# Antibody Fv mutations at the interface with ribosome-binding factor A

The target was ribosome-binding factor A from Spirochaetota.

Target sequence: MAENIRLRRVESSIQNEIGMMILRQMIKDPRVTETMTVTRVEVSKDIAYAKVYISSLAGEHSLEEGVQALNHAAGFIQARVARQIKTKNTPKLRFFEDHSIELGVEMTRKLEELDR

Starting Fv, with heavy (H:) and light (L:) chains each numbered sequentially: VH: EVQLVESGGGLVQPGGSLRLSCATSGFTFSLYHMSWVRQPPGKALEWLGFIRIKRHGETTEYSASVKGRFSISRDNSQSILYLQMNTLRAEDSATYYCARVNKNDYAMDYWGQGTSVTVSS VL: DIVMTQSPSSLAVSAGEKVTMSCKSSQSLLNSYDNGNYLAWYQQKPGQSPKLLIYWVEFRASGVPDRFTGSGSGTDFTLTINGVQAEDLAVYYCKQYDKGITFGGGTKLELK

Computed backbone of the complex, before any changes:
Amino acid sequence: MAENIRLRRVESSIQNEIGMMILRQMIKDPRVTETMTVTRVEVSKDIAYAKVYISSLAGEHSLEEGVQALNHAAGFIQARVARQIKTKNTPKLRFFEDHSIELGVEMTRKLEELDR
Amino acid sequence: EVQLVESGGGLVQPGGSLRLSCATSGFTFSLYHMSWVRQPPGKALEWLGFIRIKRHGETTEYSASVKGRFSISRDNSQSILYLQMNTLRAEDSATYYCARVNKNDYAMDYWGQGTSVTVSS
Amino acid sequence: DIVMTQSPSSLAVSAGEKVTMSCKSSQSLLNSYDNGNYLAWYQQKPGQSPKLLIYWVEFRASGVPDRFTGSGSGTDFTLTINGVQAEDLAVYYCKQYDKGITFGGGTKLELK
């Protein structure tokens, strides 16, 4: 129970720091835009790696390219996150497209088709 | 729950043709690349090919062992993946699996139960 | 084509032991677009379909226990099982997916 609270705090810190880096345009790749949002961070129990989920207001083409750019810059992002979190080691970062909104819409459409 | 169910396997003579189907449910089929993998009895997994999502042109790639003989297609409206196998040989005898391929990591995160193909005279 | 070579082809260990198995690729699997090594591990228990174990070298798939760890880069990769359990009896395959897709020949894990 106490370790779950610790992991959630690390996840929130990572989410906040990466969100601020995107907002302030600290990642110098034009594929990373301010329309991108960190929706979720999942840190492994040993804090060896973190999965960072990204959504975008600008559509799927922009999201795919932005996630590729974030992954290319993951070492730079990790180094800046390391200054802000209070863990012994900073997790390696990997960025993922978050399609939860699109999956929810598609599931609703399929359910409506079944109700016919 | 994610499900992939292969069908269409059976006994076929050398030189024959067979079409396998992979019915899918529990996920948005059009958002995933799809792949076919086979495993001869007692042998290693062998990748056969995959087909990309529509946004990536639904392009296909094949292993050298089946290129020109097998073709992969998909029906996004029915959420079905197909494998057309032509000019079958004895070495094509195997269990055939379909697998979902995540476009983010290209991992085959869900697999079907497999369908058996036996090429024998 | 990228050739994937696994070693050993089989091994037998007692429950609770640490197991290490090797996967080597004929070319580097580091992808310049996203700086990732495109290497995954699959587990196939007897009579079952393969199951994704690890992707991008070290990331565990959902539900995979912490005793499974992946490591390596470039051409040399390792799967480690810390404290092998009875349910780990399987054949383990590595797979590259950087240029096409190629499976290794597998490592069969047997328990004494």

All structures and binding effects below were predicted computationally, not measured.

## Round 1

The starting Fv, the first template, received H:F27I, L:F59Y and L:R60Y. H:F27 had no stable target contact. In CDR-L2, L:F59 lay against target strand residues Y49, K51 and R94, and the L:R60 backbone hydrogen-bonded to Y49 and K51.

The combination was computed to be strongly unfavorable and was discarded. No reliable binding pose emerged. Disturbance of CDR-L2 was a plausible cause, although no mutation was isolated.

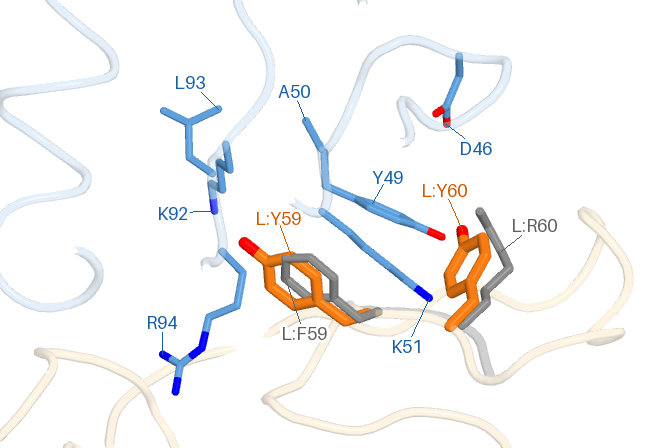
L:F59Y and L:R60Y overlaid on the template pose near target Y49, K51 and R94, with old side chains gray, new ones orange and target residues blue. Only one of the repeated predictions is pictured each time, with dashes for its possible hydrogen bonds; the text counts only contacts that most of the models share.

## Round 2

L:Y33E and L:D34R altered CDR-L1. L:Y33 grazed target helix residues Q68 and H72, while L:D34 contacted N71 and formed a salt bridge with R94.

The pair was expected to reduce affinity sharply, so the template stayed. The variant could not be placed with confidence. Replacing aspartate with arginine opposite target R94 may have turned attraction into repulsion, though L:Y33E could also have contributed.

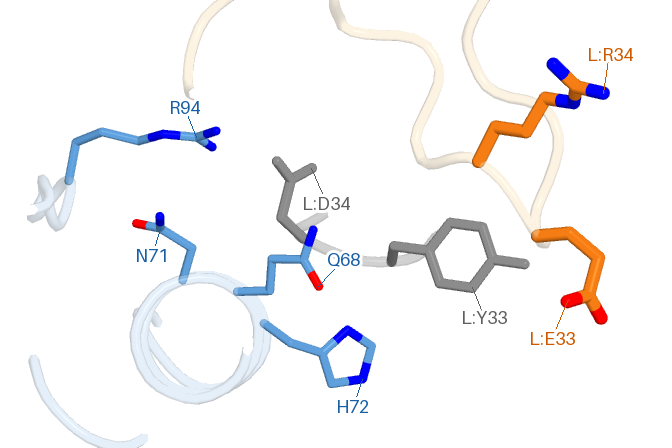
L:Y33E and L:D34R overlaid on the template pose near target Q68, N71, H72 and R94.

## Round 3

H:L31Y and H:H33G in CDR-H1 were combined with L:N35D in CDR-L1. H:L31 rested against target E102, H:H33 made no consistent contact, and L:N35 brushed N71 and H72.

These mutations were predicted to destabilize the complex severely and were dropped. With no dependable pose, added bulk, greater loop flexibility and the new charge could not be distinguished as causes.

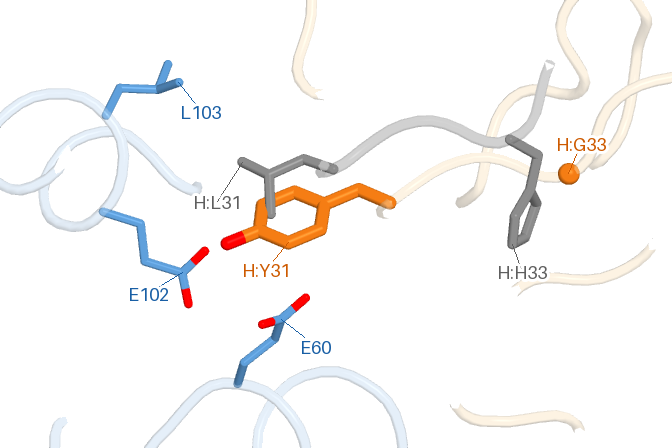
H:L31Y and H:H33G with target E60, E102 and L103.

## Round 4

H:F27T replaced a residue without a lasting target contact, and L:Y33W enlarged one that only skimmed target Q68 and H72.

Predicted affinity was essentially unchanged, and the template was retained. H:T27 remained out of contact. L:W33 packed against target R31 and made a backbone hydrogen bond to H72, but H:L31 lost its contact with E102 and H:R55 its hydrogen bond to the E60 backbone. Gains and losses may have cancelled.

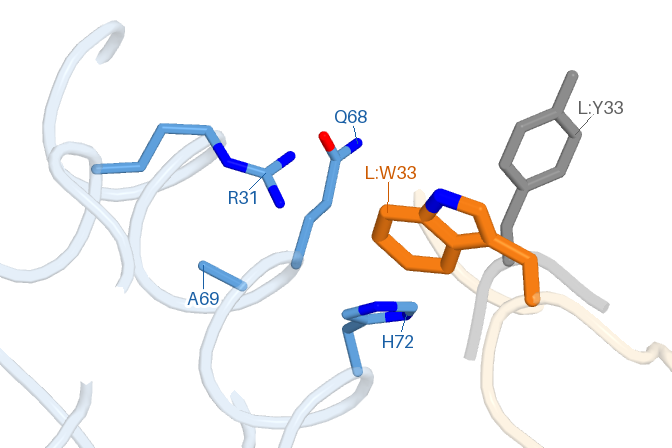
L:Y33W near target R31, Q68 and H72, with the template overlaid on the variant's pose.

## Round 5

L:Y33W was combined with L:Y38G and L:E58I. The two tyrosines made marginal contacts, L:Y33 with target Q68 and H72 and L:Y38 with R94. In CDR-L2, L:E58 packed against target K92 and formed a salt bridge with it.

The set was computed to be favorable and became the template. L:W33 stayed peripheral, L:G38 had no stable contact, and L:I58 kept the K92 packing without the salt bridge. H:R55 lost its hydrogen bond to the target E60 backbone. Isoleucine may have suited the aliphatic stem of the lysine, but the contacts did not clearly explain the gain.

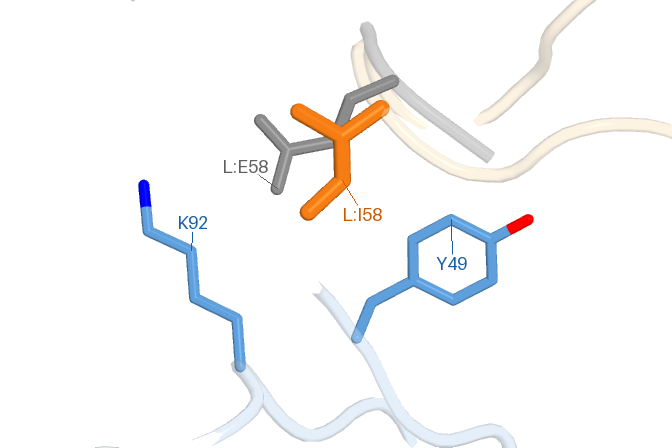
L:E58I with target Y49 and K92.

## Round 6

The next variant carried H:N104K, L:Y55V and L:F59I. H:N104 in CDR-H3 lay against target F96 and E97 and hydrogen-bonded to the E97 backbone. Framework residue L:Y55 hydrogen-bonded to K51 and contacted F96, while L:F59 covered Y49, K51 and R94.

A large loss of affinity was expected, and the template was kept. No credible pose was found. All three positions faced the target's strands, and the loss could not be assigned to any one.

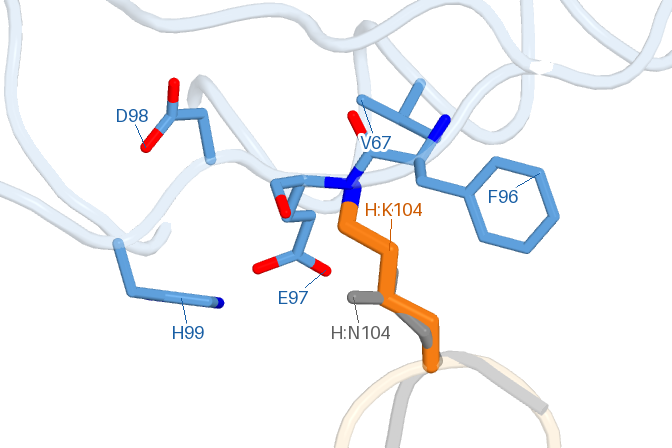
H:N104K overlaid on the template pose near target F96, E97 and H99.

## Round 7

L:N35G was paired with L:F59Y. In the current template, L:N35 hydrogen-bonded to the target H72 backbone, and L:F59 still lay across Y49, K51 and R94.

This pairing was predicted to be highly destabilizing and was set aside. The binding mode was unresolved. Glycine lacks a side chain for the H72 bond, and the tyrosine hydroxyl may have fitted poorly against the strands. Every L:F59 replacement had fared badly, although always alongside other mutations.

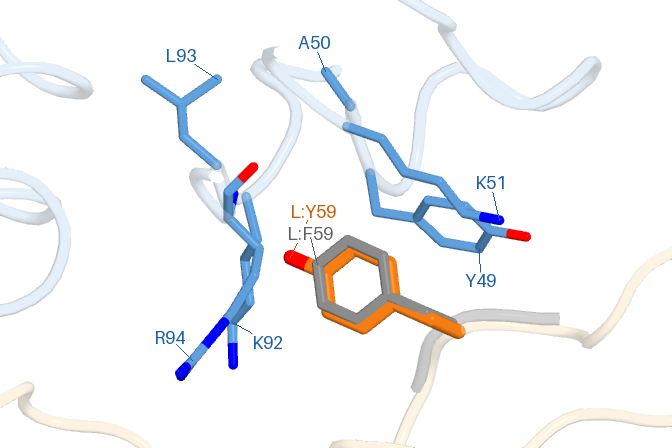
L:F59Y with target Y49, K51 and R94.

## Round 8

L:Y55K and L:R60Q were introduced together. L:Y55 contacted target K51 and F96. Besides its backbone hydrogen bonds to Y49 and K51, L:R60 now packed against Y49 and formed a salt bridge with D46.

The result was computed to be very unfavorable, leaving the template in place. No trustworthy pose was obtained. Possible causes were a new positive charge beside target K51 and the loss of the charge that paired with D46.

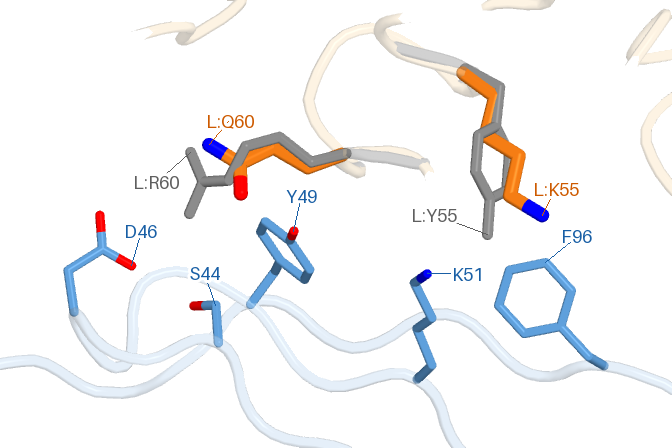
L:Y55K and L:R60Q overlaid on the template pose near target D46, Y49, K51 and F96.

## Round 9

L:N35T alone replaced the asparagine that hydrogen-bonded to the target H72 backbone.

The mutation was expected to reduce affinity and was not adopted. L:T35 made no steady contact. The salt bridge from L:D34 to target R94 also disappeared, as did H:N104 packing against F96 and E97, although H:K103 gained a salt bridge with E64. The shorter, branched threonine probably could not reach H72, allowing the interface to shift.

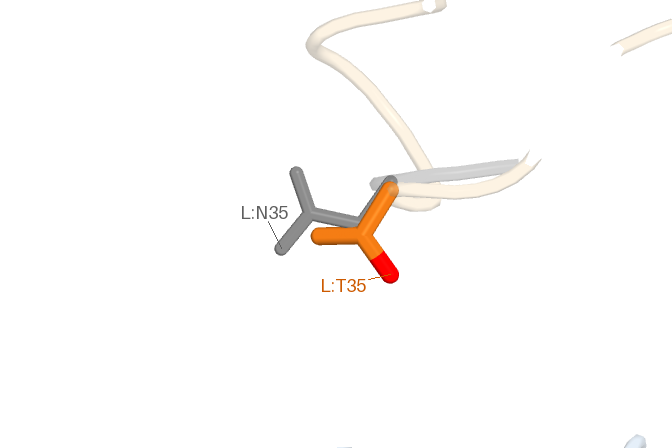
L:N35T, with the template overlaid on the variant's pose and no target residue close enough to draw.

## Round 10

L:W33Y restored the original residue where tryptophan lightly touched target Q68 and H72.

The reversion was computed to be neutral, and L:W33 was retained. Tyrosine made the same faint contacts. This suggested that the gain in round 5 came from L:Y38G, L:E58I or both.

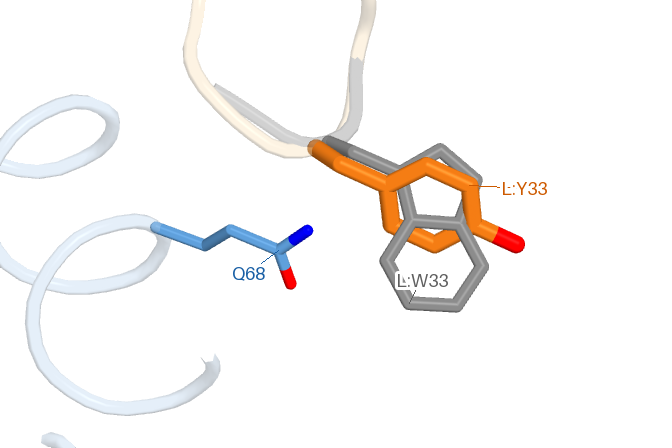
L:W33Y with target Q68.

## Round 11

L:Y55R replaced the framework tyrosine that hydrogen-bonded to target K51 and rested against F96.

This single mutation was predicted to destabilize the complex greatly and was rejected. The variant had no well-defined pose. Together with round 8, the result suggested that a long, positively charged side chain was poorly tolerated next to target K51.

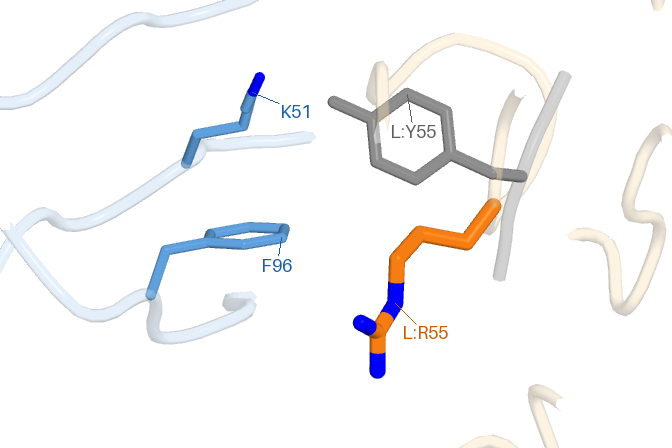
L:Y55R with target K51 and F96.

## Round 12

H:S30L in CDR-H1 accompanied L:I58V. H:S30 grazed target helix residue E106, and L:I58 packed against K92.

Affinity was expected to fall steeply, and neither mutation was kept. The pose was again uncertain. Leucine may have crowded the acidic E106, or the smaller valine may have covered K92 less well.

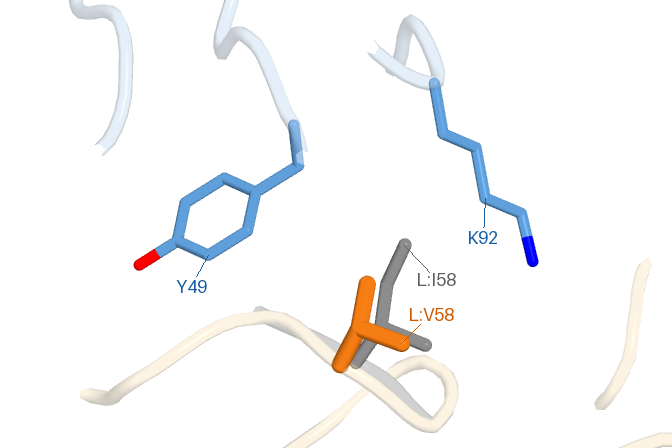
L:I58V with target Y49 and K92.

## Round 13

H:K103R and H:N104A changed adjacent CDR-H3 residues. H:K103 formed a salt bridge with target E97 and contacted loop residue H99. H:N104 packed against F96 and E97 and hydrogen-bonded to the E97 backbone.

The pair was predicted to stabilize the complex and was carried forward. H:R103 kept the H99 contact and exchanged E97 for salt bridges with target helix residues E60, E64 and E102. H:A104 only brushed F96 and E97. Arginine's broad guanidinium group probably suited this acidic cluster, and alanine may have made room, but neither was tested alone.

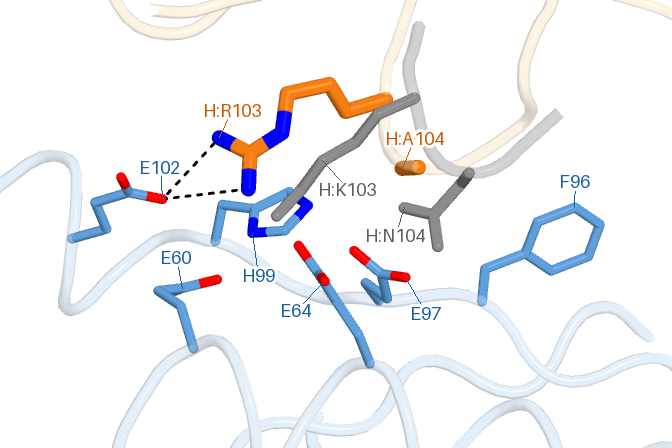
H:K103R and H:N104A with target E60, E64, F96, E97, H99 and E102.

## Round 14

L:Y55V was tested alone, replacing the tyrosine that hydrogen-bonded to target K51 and packed against F96.

The mutation was expected to enhance affinity and was accepted. L:V55 lost the hydrogen bond and made only slight contact with F96, so direct contacts did not explain the gain. A small, uncharged residue may have let CDR-L2 settle against the strands without the repulsion suspected for lysine and arginine. The loss in round 6 therefore probably involved H:N104K or L:F59I, although that template differed.

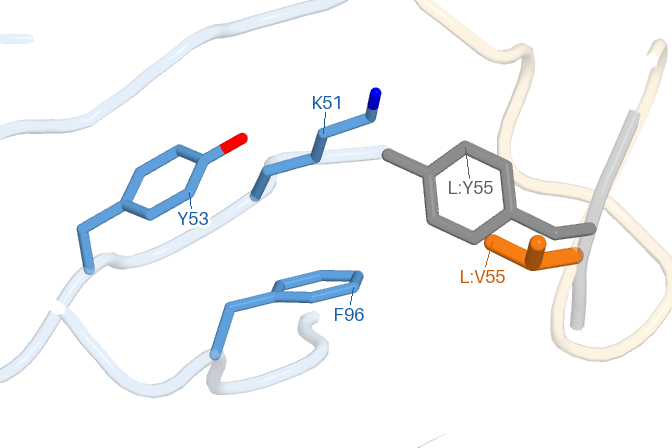
L:Y55V with target K51, Y53 and F96.

## Final design and target preferences

The best design carried H:K103R, H:N104A, L:Y33W, L:Y38G, L:Y55V and L:E58I. Its interface was confidently modelled, and it was computed to be far more favorable than the starting Fv.

Final sequence: VH: EVQLVESGGGLVQPGGSLRLSCATSGFTFSLYHMSWVRQPPGKALEWLGFIRIKRHGETTEYSASVKGRFSISRDNSQSILYLQMNTLRAEDSATYYCARVNRADYAMDYWGQGTSVTVSS VL: DIVMTQSPSSLAVSAGEKVTMSCKSSQSLLNSWDNGNGLAWYQQKPGQSPKLLIVWVIFRASGVPDRFTGSGSGTDFTLTINGVQAEDLAVYYCKQYDKGITFGGGTKLELK

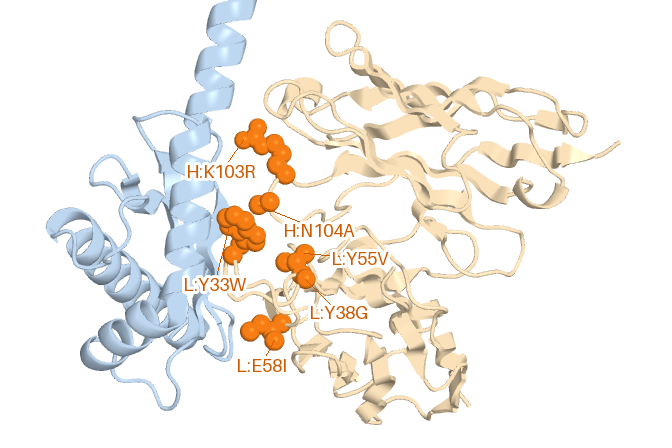
The final complex, with the target pale blue, the Fv pale orange and side chains that differ from the start as orange spheres.

On the target's strands, the predictions favored aromatic and aliphatic packing: L:W56 against R94 and F96, L:F59 against Y49, K51 and R94, and L:I58 against Y49 and K92. L:R60 added backbone hydrogen bonds to Y49 and K51, and the acidic L:D34 paired with R94.

On the target's helices, they favored arginines facing glutamates, with H:R103 bridging E60 and E102 and H:R55 pairing with E64, which also hydrogen-bonded to H:H56. H:T28 and H:L31 packed against L103, and L:N35 reached the H72 backbone. H:R55, H:H56, H:T28 and L:W56 were never varied, so their importance rested on contacts alone.

The predictions preferred a small, nonpolar residue at L:55 and accepted either tyrosine or tryptophan at L:33. They disfavored positive charge at L:55 and threonine at L:35. Replacing L:D34, L:F59 or L:R60 also appeared risky, although each was changed only in combination.